Researcher: The target is the Prs ADP-ribosylating toxin from Sphingobium sp.: MTTSFWRIATDARTYEADDLSGAGAKITGGRWNEVGVAIVYAASSRALACLETVVHLNSGGLPLNRYLVEIEVPDEVLASAEVATPGNLPVGWDAEPAGRVSISFGSQWAQSQRTALLLVPSVIVPEETNLLINPAHPDAKGIKARKVRKWLYDPRMIRKA

The starting design is a 93-residue minibinder: GVQNMPAKDVLELIKAQFDDSIGKIKEEPKEDILFLEKDGKEIQVVLRVNEEDGSYIVLLNELIPDDPNVIKHFEKLTEESYEEALKILKSLL

Predicted complex (target, then binder):
Amino acid sequence: MTTSFWRIATDARTYEADDLSGAGAKITGGRWNEVGVAIVYAASSRALACLETVVHLNSGGLPLNRYLVEIEVPDEVLASAEVATPGNLPVGWDAEPAGRVSISFGSQWAQSQRTALLLVPSVIVPEETNLLINPAHPDAKGIKARKVRKWLYDPRMIRKA
Amino acid sequence: GVQNMPAKDVLELIKAQFDDSIGKIKEEPKEDILFLEKDGKEIQVVLRVNEEDGSYIVLLNELIPDDPNVIKHFEKLTEESYEEALKILKSLL
Repeated sequence: MTTSFWRIATDARTYEADDLSGAGAKITGGRWNEVGVAIVYAASSRALACLETVVHLNSGGLPLNRYLVEIEVPDEVLASAEVATPGNLPVGWDAEPAGRVSISFGSQWAQSQRTALLLVPSVIVPEETNLLINPAHPDAKGIKARKVRKWLYDPRMIRKA
Repeated sequence: GVQNMPAKDVLELIKAQFDDSIGKIKEEPKEDILFLEKDGKEIQVVLRVNEEDGSYIVLLNELIPDDPNVIKHFEKLTEESYEEALKILKSLL
């Protein structure tokens, strides 16, 4: 049995949107990882995955080259996930822009390899959950991803200048 | 003009102007993309068909993994937007 998580991701010259190596996040860093630490980010719903990308849209227009990606997680792997909540995370995890607290927390989790998965609150909708996958953890091998379809943003999500 | 060319052919013309970059074209039913990489920077040129009139939307992205940064969006591929896109690409690569 599996539980699905969701990404909206892009094709690059050397990897596809359904890549599970964490190569993208390793290059840029993110809220939960330093540059050089590979993590895969996913959301608990398609709507949350969309919202997580919309808040980063700049004045450039509607993004293209985006896919809806389904990430299937075996239930036994999910059952072993570490769970971070607003109540047990250090103060500052939700800083905008992302601060040292969340970056260090996620990086140390990944480097420790104590679990394949870390559940974290969304900064945007704190009652809802994002999933972090450590691709280096042995239990991540059972996780599968696929491109479901091209993702097109509704034009109403972008304010026109 | 470029507005009358197949999207792949437009992207091949652009790719040919950046022979010191690593280039790759990917075709999909409604959306063709040129990937250009130089010195660790990847710029993407996306041509997507506008289903209402058959023209192409032109989008220039810089790849910032997980959240590509849109550099420029042109509502329609024309001789003018093609030349402006080339100007932007030359400034980046």

How does it sit?

Modeller: All structures and binding effects here are computed predictions, not experimental findings. The binder lays its strands across two target loops. Binder F35, E37 and E42 meet the one carrying target R13, while binder V46, R48 and L59 cover target L64. Binder K26 pairs with target D11, and binder E28 and E31 with target K150. Below, residues are the binder's unless I say otherwise.

Researcher: Call the best design so far the parent sequence. If it acquires I22Y+F35Y+E37D, which way would binding move?

Modeller: Probably nowhere. Both tyrosines still rest against target R13, and the shorter D37 keeps its salt bridge there. Y35 adds a hydrogen bond to target D11's backbone, but K24 lets go of target R13.

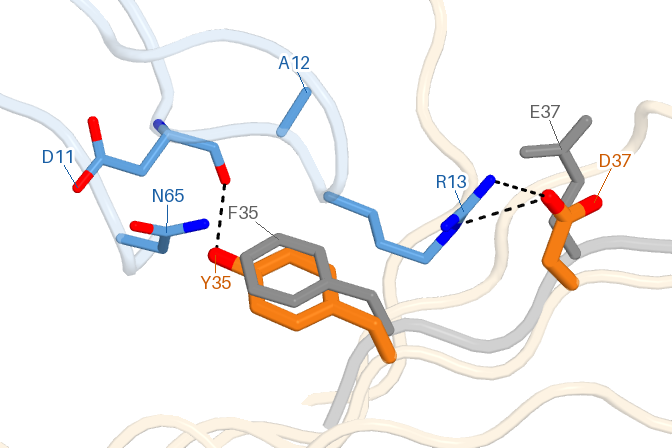
F35Y and E37D near target D11 and R13, with old side chains gray, new ones orange and target residues blue. Throughout, dashed lines are the polar contacts of just the one model drawn; some don't hold up in repeat predictions, and the text doesn't count them.

Researcher: Say what I22E+D67G does to the interaction.

Modeller: It is predicted to hold. E22 gains a salt bridge with target R13, while glycine gives up the contact with target H56. The effects may cancel.

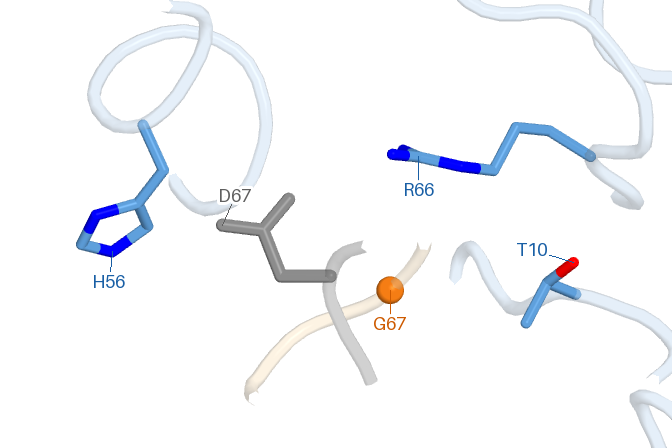
D67G beside target T10, H56 and R66.

Researcher: Tell me what I22D+V70T does to affinity.

Modeller: Lowers it sharply, by prediction. I22 lay against target R13, and V70 against target G60 and P63. Both become polar, but the variant cannot be placed reliably, so contacts offer no explanation.

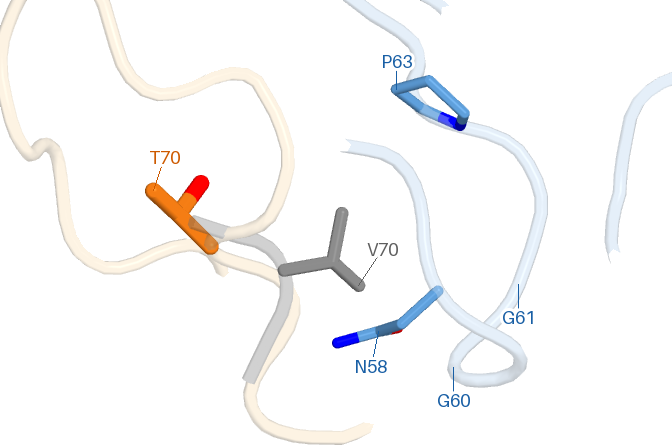
V70T with target G60 and P63.

Researcher: Which direction does affinity move with V46I+R48Y+P68V?

Modeller: It is expected to stay put. I46 and Y48 still cover target L64. Position 48 loses target L152, perhaps offset by V68 settling against target T10, P63 and R66.

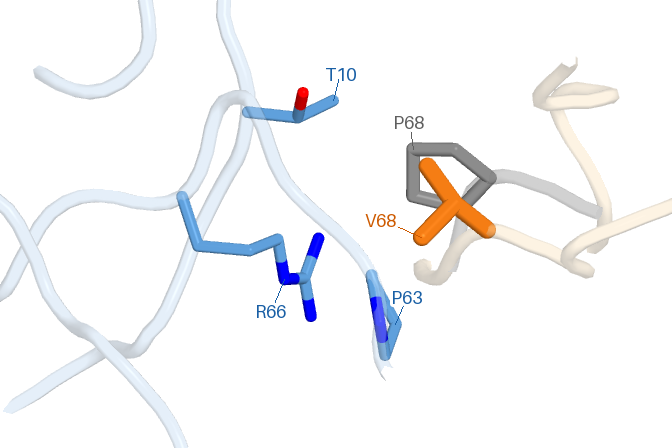
P68V among target T10, P63 and R66.

Researcher: Is E31D+F35Y an improvement or a regression?

Modeller: A large predicted regression. D31 keeps the salt bridge to target K150 but loses the packing there and the hydrogen bond to target N65's backbone. E28 loses its salt bridge. F35Y was tolerated earlier in other company, so I suspect aspartate's shorter reach.

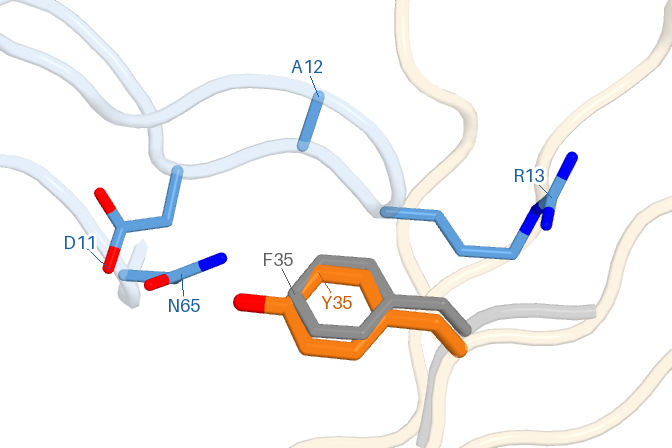
F35Y beside target D11, A12 and R13.

Researcher: Suppose the parent sequence acquires V70Y+K72N. Where would binding go?

Modeller: Most likely it stays flat. Y70 trades packing against target G60 and P63 for target S59 and G61, hydrogen-bonding to the latter's backbone. Position 72 hardly participates either way.

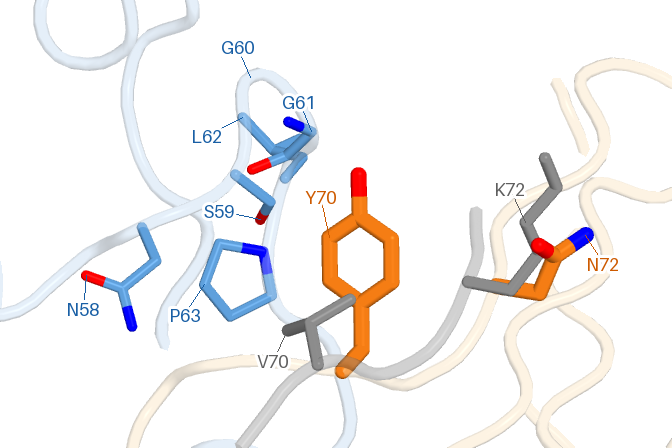
V70Y and K72N along target S59 to P63.

Researcher: What does V46I+L63T+D67Q do to the interaction?

Modeller: It tightens the modelled interaction, and this becomes the parent sequence. Q67 retains target H56 and bonds through its backbone to target R66. I46 stays on target L64, T63 eases off target A12, and E42 gains a salt bridge to target R13. No single mutation can take the credit.

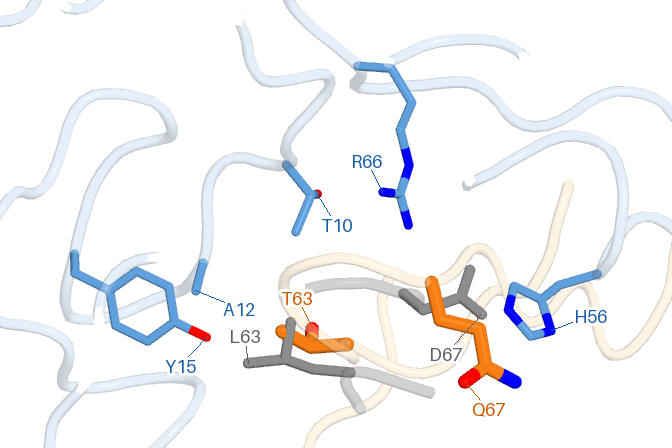
D67Q and L63T near target A12, H56 and R66.

Researcher: Tell me how P68V+H73Q affects affinity.

Modeller: Predicted affinity falls steeply. P68 now nestles among target T53, H56, L57, P63 and R66, and valine loses the first three. Q73 only grazes target G61, where histidine packed. P68V was tolerated earlier, so either its changed surroundings or H73Q may matter.

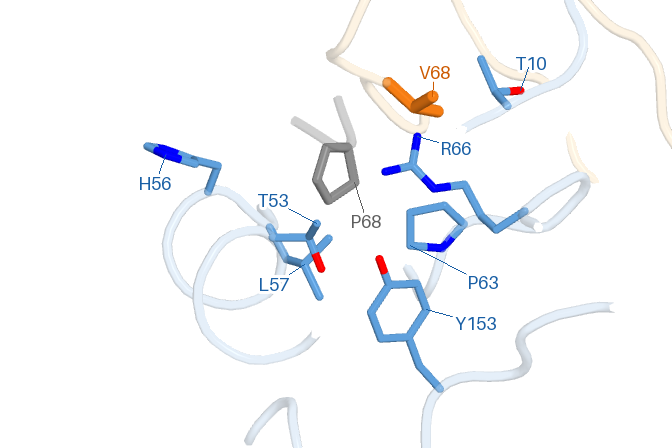
P68V with target T53, H56, L57, P63 and R66.

Researcher: Which way does affinity move with I33V+L59Q+P65G?

Modeller: Slightly upward in the prediction, and all three are carried forward. V33 keeps touching target N65, while Q59's amide adds hydrogen bonds to the backbone of target L62 and L64. G65 exchanges proline's packing against target G24 and T28 for a backbone bond to target Y15, possibly through added flexibility.

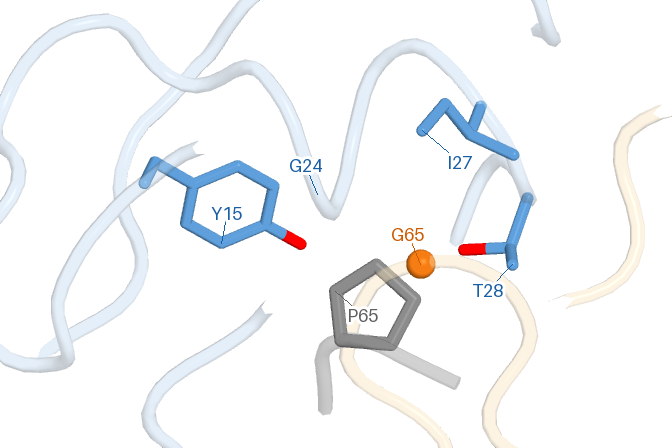
P65G near target Y15, G24 and T28, with the old binder overlaid on the new pose.

Researcher: Does E37D+R48K improve on the parent sequence or regress?

Modeller: Neither; computed binding is on par. Both charges are conserved. D37 still pairs with target R13, and K48 covers target L64, though it misses target L152.

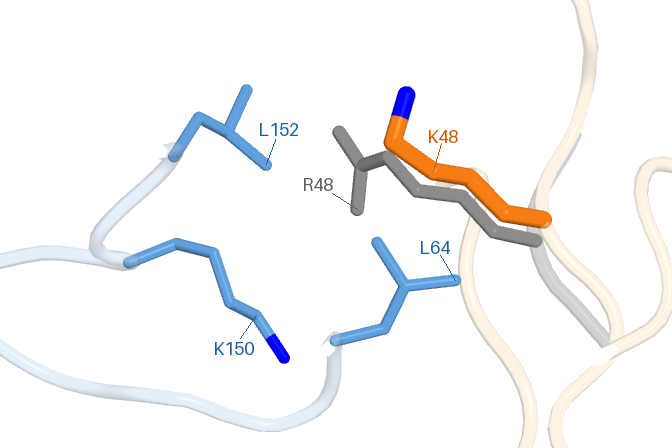
R48K beside target L64 and L152.

Researcher: If we add E28V+E42L, where would binding move?

Modeller: Far downward, most likely. Valine forfeits E28's salt bridge to target K150 and hydrogen bond to target Y67. Leucine keeps target A12 but cannot replace E42's bond to target R13's backbone. At least one site seems to need polar chemistry.

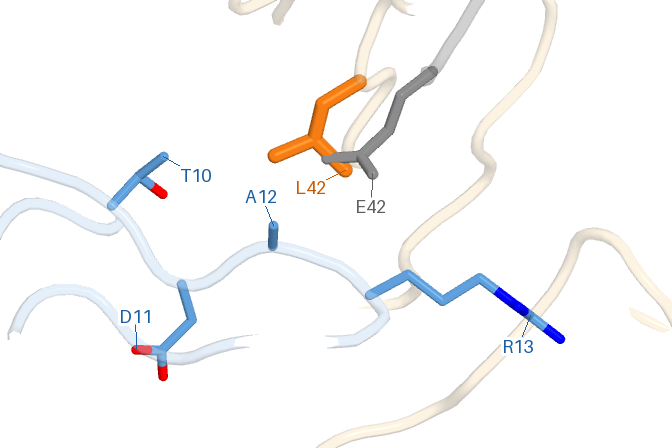
E42L beside target A12 and R13.

Researcher: Say what E28W+V33N+G65W does to the interaction.

Modeller: It is predicted to loosen it. W28 lies against target Y67 and K150 without glutamate's polar bonds, N33 stays on target N65, and W65 swaps a bond to target Y15 for packing. K26 also loses its salt bridge. Added bulk apparently cannot compensate.

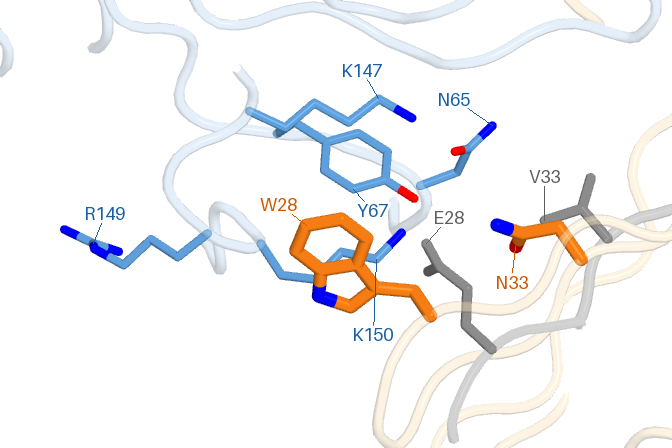
E28W and V33N near target N65, Y67 and K150.

Researcher: What does E37D+R48K+Q59N do to affinity?

Modeller: Lowers it, as modelled. The first two were neutral together, which points to Q59N. The shorter amide still bonds to target L64's backbone but no longer reaches target L62.

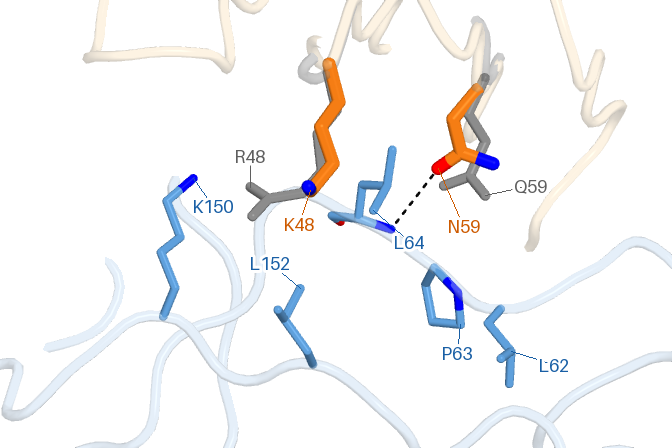
Q59N and R48K near target L62, L64 and L152.

Researcher: Where does affinity go with I22E+Q59L+N61Q?

Modeller: Upward, by prediction, giving a new parent sequence. E22 forms a salt bridge with target R13. L59 packs against target P63 and L64 without glutamine's hydrogen bonds, while the longer Q61 now bonds to target L64's backbone. The two may be dividing the nonpolar and polar work.

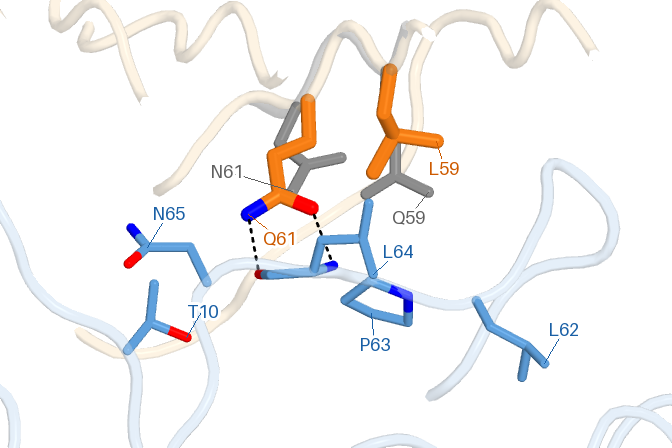
Q59L and N61Q beside target P63 and L64.

Researcher: For binding, is G23T+T63L a step forward or back?

Modeller: A slight predicted step forward, and both are kept. Leucine rests against target T10 and A12, where threonine made little contact. T23 only brushes target R13, so L63 seems the likelier contributor, though it is not isolated. E22's salt bridge disappears.

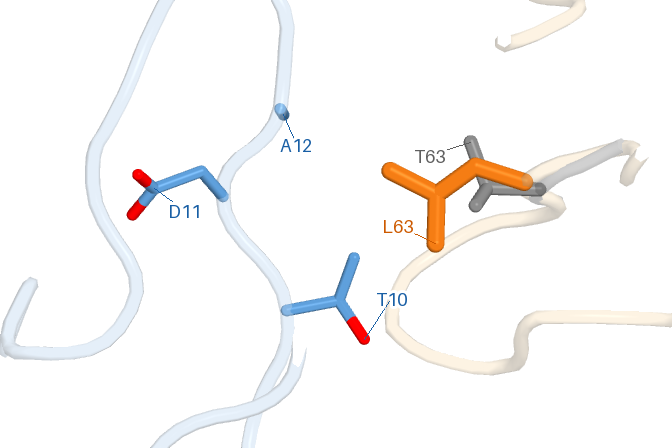
T63L beside target T10 and A12.

Researcher: Were the parent sequence to acquire E22Y+E42W, how would binding move?

Modeller: Probably not at all. Y22 still leans on target R13. W42 leaves that arginine but spreads across target A12, Y15 and I27, which may repay the lost hydrogen bond.

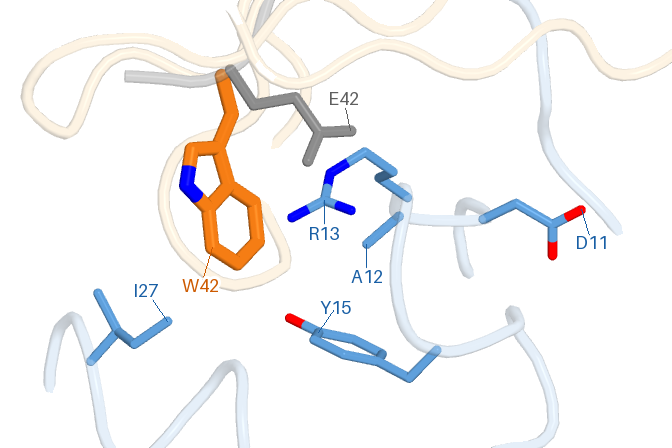
E42W among target A12, R13, Y15 and I27.

Researcher: Say how E22V+K26L+Q61R changes the interaction.

Modeller: It greatly loosens the predicted interaction. V22 keeps touching target R13, but L26 loses lysine's salt bridge to target D11 and hydrogen bonds to target N65 and Y67. R61 retains the bond to target L64 and adds one to target T10, yet brings positive charge near target R66. Either charge change could hurt.

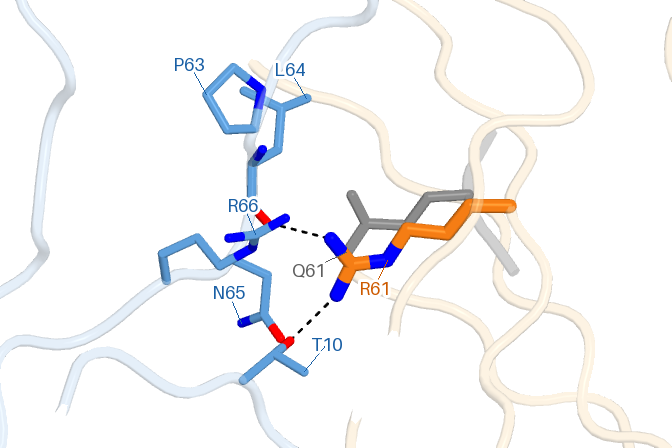
Q61R near target T10, L64 and R66.

Researcher: Which design comes out best overall?

Modeller: The one carrying I22E+G23T+I33V+V46I+N61Q+P65G+D67Q relative to the start. It is predicted to bind far better, with a confidently modelled interface: GVQNMPAKDVLELIKAQFDDSETKIKEEPKEDVLFLEKDGKEIQVILRVNEEDGSYIVLLQELIGDQPNVIKHFEKLTEESYEEALKILKSLL

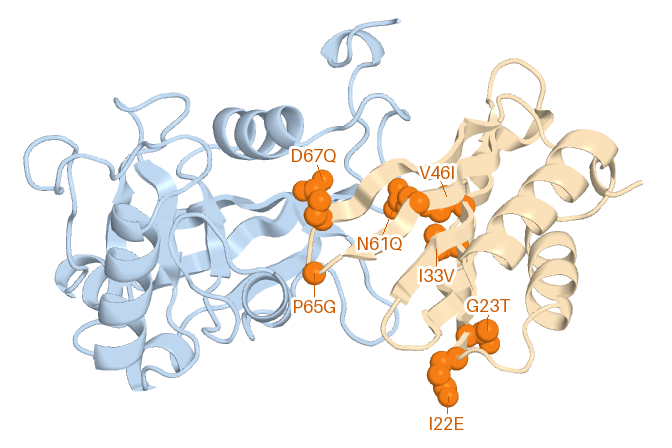
The final complex, with the target pale blue, the binder pale orange and side chains that differ from the start as orange spheres.

Researcher: What does this target want from a binder?

Modeller: The predictions favor long, complementary charged side chains: K26 for target D11, and E28 and E31 for target K150, together hydrogen-bonding to target N65 and Y67. They favor nonpolar cover over target P63 and L64 from I46, L59, P68 and V70, and around target A12 from F35 and L63. Glutamines at 44 and 61 supply hydrogen bonds to the target's loop backbones.

There is more freedom around target R13, where position 37 takes either acid and 22 takes isoleucine, tyrosine or glutamate. Position 42 accepts glutamate or a broadly packing tryptophan.

The predictions disfavor hydrophobic replacements at 26 and 28, a shortened acid at 31, asparagine at 59, and possibly positive charge beside target R66. Because the mutations came in groups, these preferences remain inferences.